# Shaping a minibinder for a lipocalin-like protein

The target is a lipocalin-like domain-containing protein from Flavobacteriaceae: MKKLLYFTFIVLFALTSCNTNNKQNDTQTEPQQATKEYTLEGAWEIDSYINYRGNGIVDTIKSSNEIKQRKMFSKTKVMWSKLRTWDSLDWFGVGDYTFKDGILTEKLDYGSKPLNKRLKISNKWNFNIIISKDKFTQIEVDSLGNYIYAENYIRVD

The starting binder has 65 residues in three helices: MISEEEIERLLAEYAAALDEIEEEFGPVPYVSNSYLYAKELANEGQYEEAREYLEEAERYYRSLQ

Backbone model:
Amino acid sequence: MKKLLYFTFIVLFALTSCNTNNKQNDTQTEPQQATKEYTLEGAWEIDSYINYRGNGIVDTIKSSNEIKQRKMFSKTKVMWSKLRTWDSLDWFGVGDYTFKDGILTEKLDYGSKPLNKRLKISNKWNFNIIISKDKFTQIEVDSLGNYIYAENYIRVD
Amino acid sequence: MISEEEIERLLAEYAAALDEIEEEFGPVPYVSNSYLYAKELANEGQYEEAREYLEEAERYYRSLQ
Repeated sequence: MKKLLYFTFIVLFALTSCNTNNKQNDTQTEPQQATKEYTLEGAWEIDSYINYRGNGIVDTIKSSNEIKQRKMFSKTKVMWSKLRTWDSLDWFGVGDYTFKDGILTEKLDYGSKPLNKRLKISNKWNFNIIISKDKFTQIEVDSLGNYIYAENYIRVD
Repeated sequence: MISEEEIERLLAEYAAALDEIEEEFGPVPYVSNSYLYAKELANEGQYEEAREYLEEAERYYRSLQ
């Protein structure tokens, strides 16, 4: 038996989608340009990941040759692909999205084999979005509105 | 004090466990990010810090069960 497998018994696997009906209750009035609304449309490359550890501690993990991720949005469709060189899994997903009032909602239709297993149980995700012309941050929050982790993207198209 | 070889072995064991979890239950980004962060610490020669971070990530994962 492996020493690190003590956590193989998962009661909830919704780490990425803690069925959060997150209202933007921590909204500060970010000074967006009054004359311009930014769109997710286009292609984006992962720049870094963030884990929020609590107590104000934030861990930032830059992208590298060991992990690459691209996310693409058309007018109504989203797709993303992740390459990780240390494991045997493929990760990609395809679906529909909406973006309104700083909230990205994704409904994924299909993807790689491990994702498809997950989609049989839950296929919707909500994220808080902070966006400018050439960058966006995708934030997962828990049911209390606390930040769990984030993904920072840079526009490539 | 943990050696480079020991932390590399621990990272490999963590990656294998993570692979099994994600294959069965889907993505767990906080935990996979923790693996990446620990690898970065180890690459910088901070072996004890890498080990401690993996332990914190394991505690986080257990708290969700």

The site centres on target strands carrying Y49, N51, R53, I61, R84 and W91, with W86 and D87 in a neighbouring loop. All structures and binding outcomes here are computational predictions, and none has been measured.

Each step changes the binder and compares it with the reference, the best design so far.

## 1. F25→Q

Is the F25→Q variant, changed in helix 1, predicted to bind worse?

Result: No, better, and it becomes the reference. Phenylalanine only grazes target R118; glutamine grazes R118 and I10, while binder A15 gains contact with target W86. A polar side chain may suit this lightly engaged position, though the contacts say little.

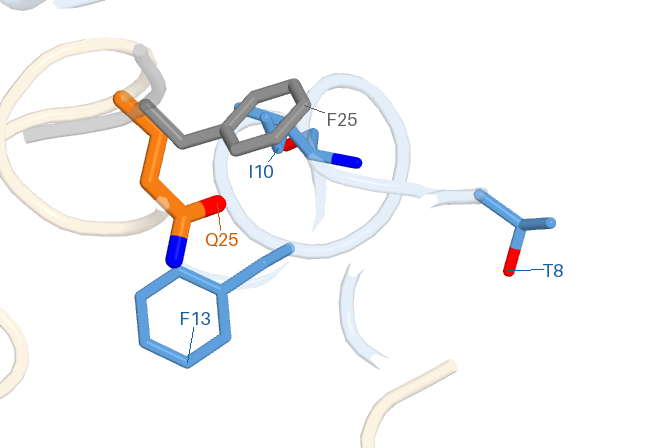
F25→Q near target T8, I10 and F13, with the old side chain gray, the new one orange and target residues blue. In every panel, a dashed line is a polar contact in that particular model; the description keeps to bonds found in a majority of the models.

## 2. I21→N + K39→A

Does I21→N + K39→A, in helices 1 and 2, damage predicted binding?

Result: It does, severely, and the pair is dropped. In the reference, I21 brushes target Y6 and K39 forms a salt bridge with target E66. The variant has no reliable placement, and neither change can be blamed individually.

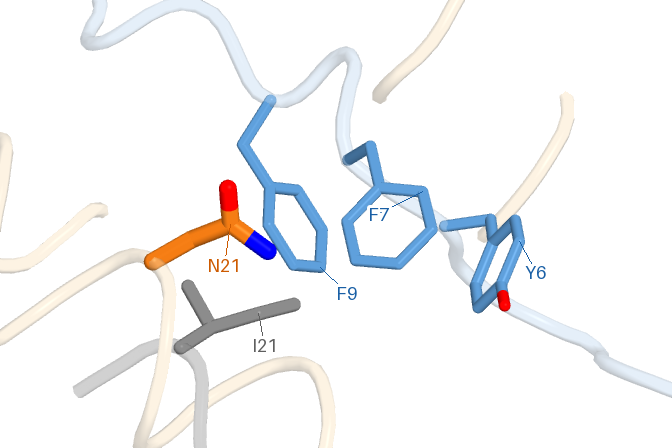
I21→N near target Y6, F7 and F9.

## 3. N33→I

Does N33→I, in helix 2, hurt or help predicted binding?

Result: It hurts, so N33 stays. Asparagine lies against target Y49 and N51 and hydrogen-bonds to N51. Isoleucine still touches both and reaches target I61, but its side chain cannot hydrogen-bond. Binder A15 and L18 also lose target W86. The polar link seems worth more than added hydrophobic contact.

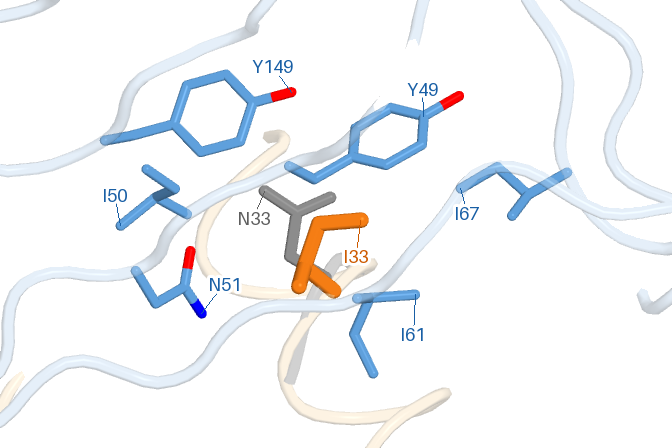
N33→I among target Y49, N51 and I61.

## 4. Q25→V

After Q25→V, does predicted binding go down?

Result: Yes, and Q25 is retained. Valine settles against target F13, replacing glutamine's faint contacts with I10 and R118. Glutamine has now outdone both phenylalanine and valine, which suggests a preference for polarity here.

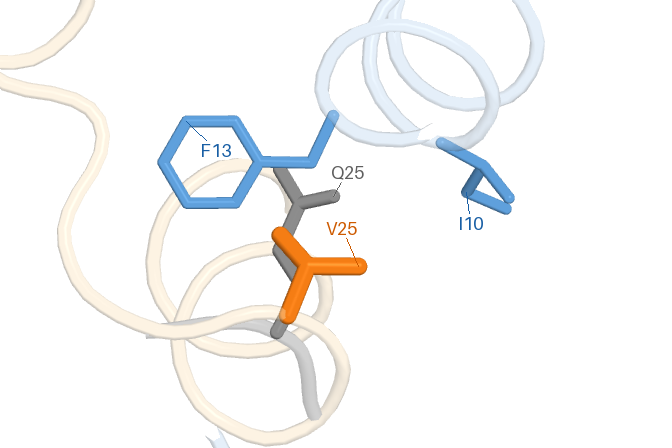
Q25→V beside target I10 and F13.

## 5. P27→F + Y30→I

What happens to predicted binding with P27→F + Y30→I?

Result: It deteriorates sharply, and both are discarded. P27, in the loop before helix 2, rests on target W91. Y30, in that helix, meets target N51 and I148, with a backbone hydrogen bond to N51. The variant finds no convincing pose, and either change could be responsible.

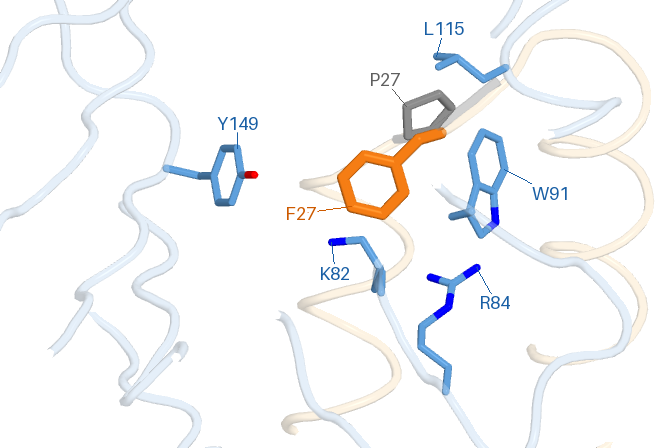
P27→F near target W91, L115 and Y149.

## 6. E40→K

Is the E40→K variant, changed in helix 2, expected to bind worse?

Result: Yes, far worse, so E40 remains. Glutamate only skims target I61 and K62, yet with lysine the complex cannot be placed reliably. Repulsion from K62 is possible, but such light contacts leave the size of the loss unexplained.

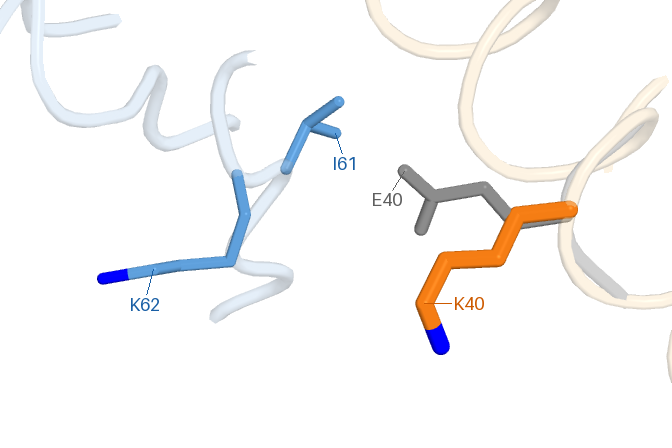
E40→K laid onto the earlier design's pose, beside target I61 and K62.

## 7. E56→I

Does E56→I, in helix 3, damage predicted binding?

Result: It does, heavily, and the change is set aside. Glutamate lies at the fringe of target R53, and the isoleucine variant has no dependable pose. A negative charge near that arginine may matter more than the faint contact suggests.

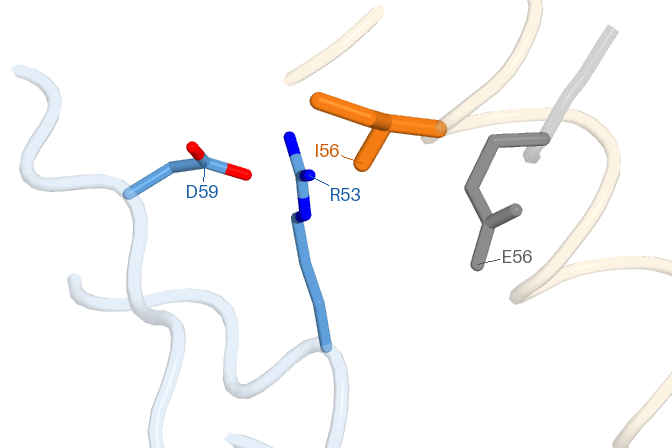
E56→I near target R53 and D59.

## 8. L36→F

Does L36→F, in helix 2, hurt or help predicted binding?

Result: It hurts, and leucine stays. L36 nestles against target I67 and W86; phenylalanine also reaches I61 and E66. However, binder N33 and Y37 lose packing with target N51 and D59 respectively, and binder E40 approaches the like-charged E66. The larger ring probably disturbs its neighbours' fit.

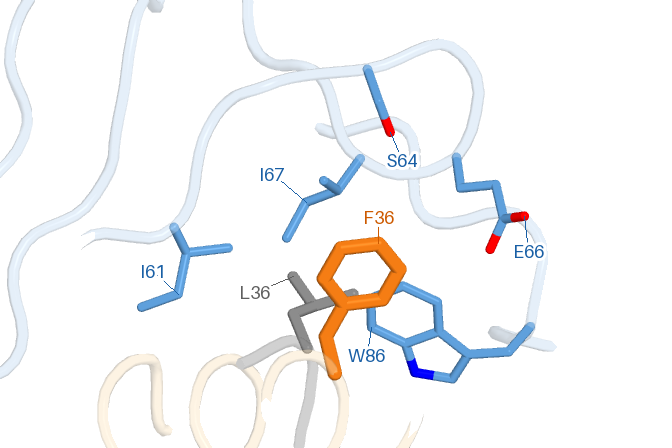
L36→F among target I61, E66, I67 and W86.

## 9. E40→L

After E40→L, does predicted binding fall?

Result: Yes, steeply, and the reference stands. The light contacts with target I61 and K62 give way to an uncertain pose. Leucine is uncharged, so repulsion cannot explain both substitutions here. Glutamate itself may contribute, through attraction to K62 or by stabilizing the binder.

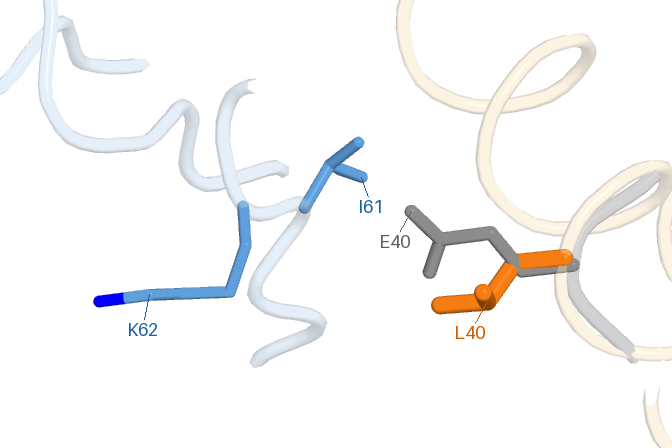
E40→L laid onto the earlier design's pose, next to target I61 and K62.

## 10. P29→K

What happens to predicted binding when the binder carries P29→K?

Result: It drops greatly, so P29 is kept. At the start of helix 2, proline lies against target Y149; with lysine, no credible complex emerges. The rigid ring probably both fits the tyrosine and shapes the helix's first turn.

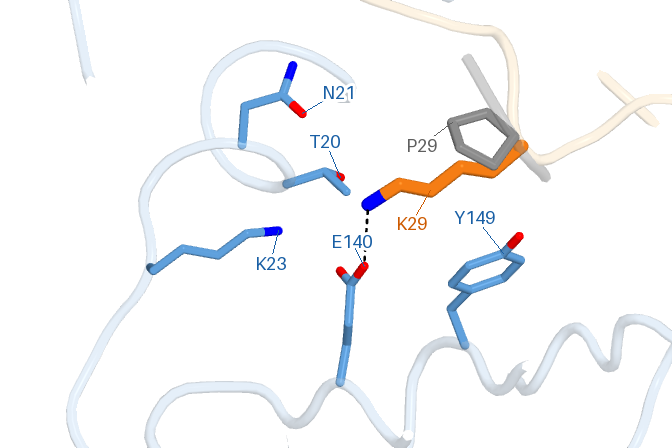
P29→K near target E140 and Y149.

## 11. S32→Q

Is the S32→Q variant, changed in helix 2, predicted to bind worse?

Result: No, better, and it is the new reference. Serine scarcely reaches target R84 and W86. Glutamine lies against both and hydrogen-bonds to target K82 and R84. The pose shifts, and binder D19 gains a salt bridge with R84. The longer side chain seems to span a gap, bringing its amide to the basic pair.

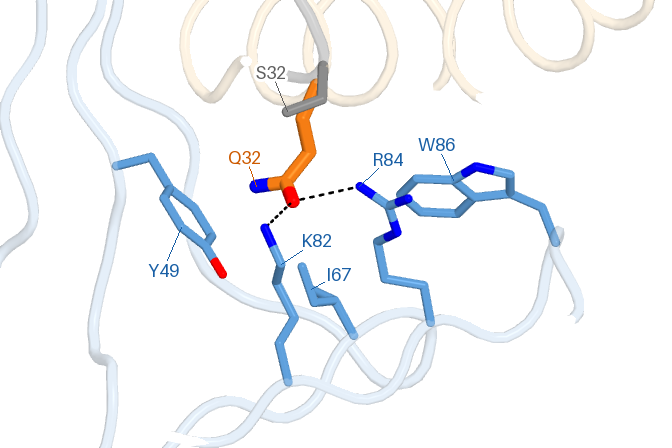
S32→Q among target K82, R84 and W86.

## 12. E58→D

Does E58→D, in helix 3, damage predicted binding?

Result: It doesn't; binding is about level, and the reference is unchanged. Glutamate brushes target L4, L5 and T8, whereas aspartate lies against F7. The charge is conserved, and this exchange of contacts near the target's N-terminus appears to matter little.

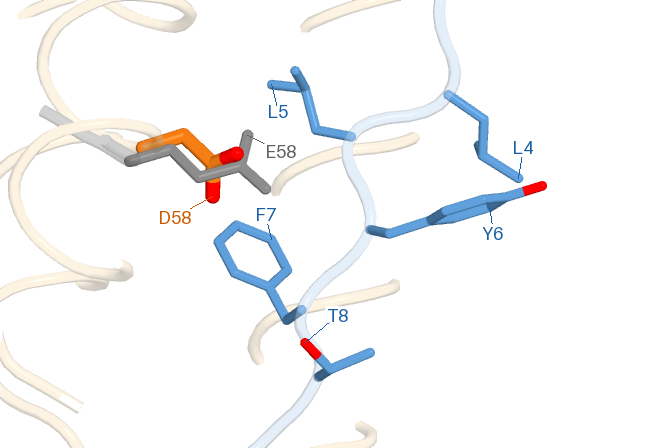
E58→D near target L4, L5, F7 and T8.

## 13. Q32→D + Y60→D

Does Q32→D + Y60→D, in helices 2 and 3, hurt or help predicted binding?

Result: It hurts greatly, and neither is kept. Q32 had hydrogen-bonded to target K82 and R84, while Y60 covered target Y52, R53 and G54. The binder adopts a different pose in which neither aspartate holds a consistent contact. Nearby positive charges apparently do not make up for shorter side chains, though the two effects cannot be separated.

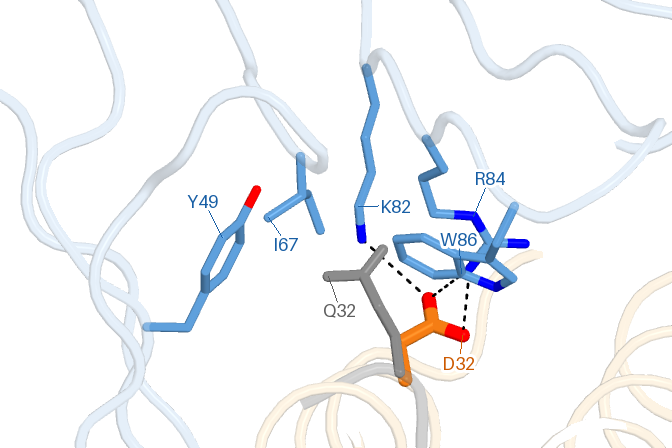
Q32→D near target K82, R84 and W86.

## 14. P27→K

After P27→K, in the loop, does predicted binding go down?

Result: Yes, a long way, so proline stays. It sits against target W91 and L115. Lysine keeps W91 and trades L115 for W80, but brings positive charge near target K82. The pose shifts, and binder D19 loses its salt bridge with target R84. Repulsion and a less rigid loop are both plausible causes.

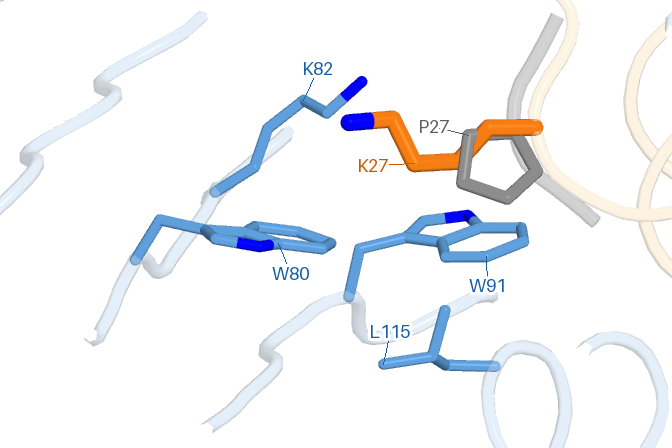
P27→K among target W80, K82, W91 and L115.

## 15. K39→R

What happens to predicted binding with K39→R, in helix 2?

Result: It stays roughly level, and K39 remains. Lysine forms a salt bridge with target E66, while arginine makes no lasting contact. That particular bridge seems dispensable, at least while the position stays positive.

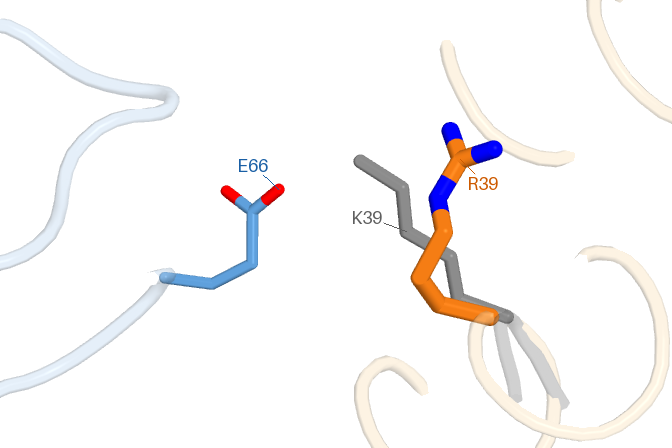
K39→R beside target E66.

## 16. N43→D

Is the N43→D variant, changed in helix 2, expected to bind worse?

Result: No, about equally, and the reference holds. Asparagine just reaches target E66, and aspartate has no regular partner. The position is probably too peripheral for the added charge to matter.

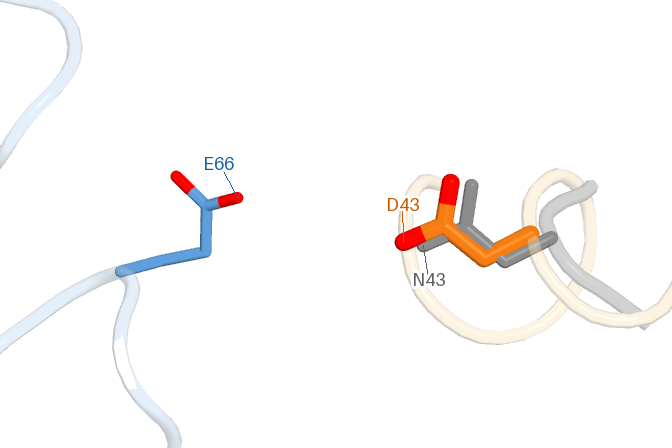
N43→D near target E66.

## 17. L36→F

Does L36→F damage predicted binding now that the reference carries Q32?

Result: It does, severely, and is again discarded. Leucine now fits among target Y49, I61, I67 and W86; phenylalanine gives up Y49 and adds E66. The salt bridge from binder D19 to target R84 disappears, as does the contact of binder Y37 with target T60. On both backgrounds, the ring appears too bulky.

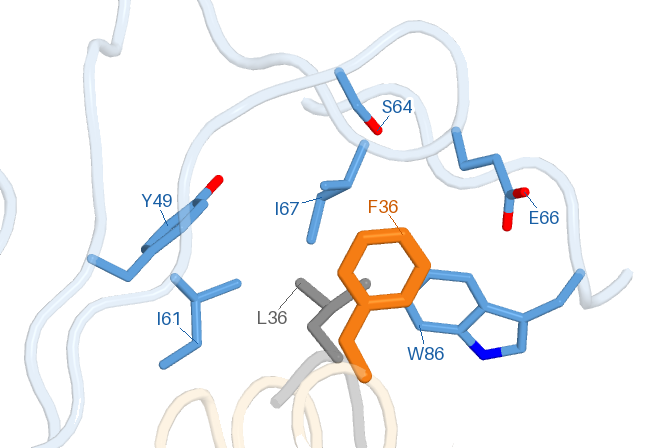
L36→F among target Y49, I61, E66, I67 and W86.

## 18. Y30→I

Does Y30→I on its own hurt or help predicted binding?

Result: It hurts, so Y30 is retained. Isoleucine preserves the backbone hydrogen bond to target N51 and the contact with I148. It loses tyrosine's packing against N51 and hydrogen bond to the backbone of target Y52, and the pose shifts. The ring and hydroxyl probably help hold the binder along this strand.

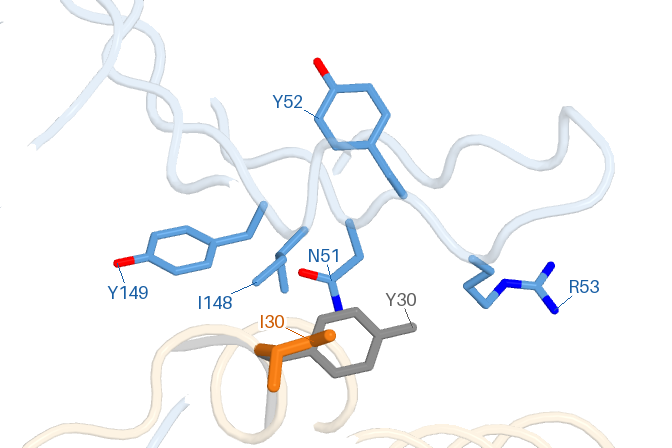
Y30→I among target N51, Y52 and I148.

## 19. D19→Y + Y61→F

After D19→Y + Y61→F, in helices 1 and 3, does predicted binding go down?

Result: No, it goes up, and both are carried forward. D19 had a salt bridge with target R84 but sat near the like-charged D87. Tyrosine gives up the bridge, removes that repulsion and lies against target D87 and L89. Position 61 stays marginal, grazing target I148 instead of L12. Relief at position 19 is a plausible reason, but neither change is tested alone.

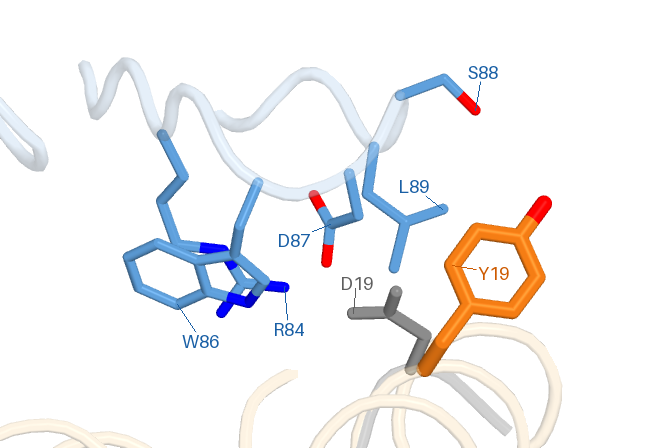
D19→Y near target R84, D87 and L89.

## The resulting design

The best design carries D19→Y + F25→Q + S32→Q + Y61→F: MISEEEIERLLAEYAAALYEIEEEQGPVPYVQNSYLYAKELANEGQYEEAREYLEEAERYFRSLQ

It is predicted to bind far better than the start, with a confidently modelled interface.

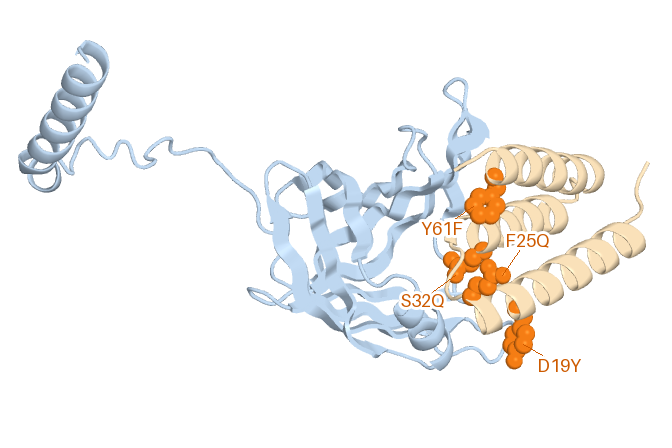
The final complex, with the target pale blue, the binder pale orange and side chains that differ from the start as orange spheres.

## What this target wants

The predictions favor an interface built around binder helix 2 and the loop before it. They prefer prolines at 27 and 29, against target W91 and Y149; tyrosine at 30 and asparagine at 33, hydrogen-bonded to the target's N51–Y52 strand; glutamine at 32, reaching target K82 and R84; and leucine at 36, against target I67 and W86.

Around this core, they favor polar Q25 and glutamates at 40 and 56, the latter forming a salt bridge with target R53 in the final model. Binder Y19 and F61 are supported only as a pair. Binder Y60, lying over target Y52–G54, is never changed alone. Positions 39, 43 and 58 tolerate the similar side chains tried.

The predictions argue against a bulky ring at 36, lysine in place of either proline, isoleucine at 30 or 33, aspartates at 32 and 60 together, and removing the negative charge at 40 or 56.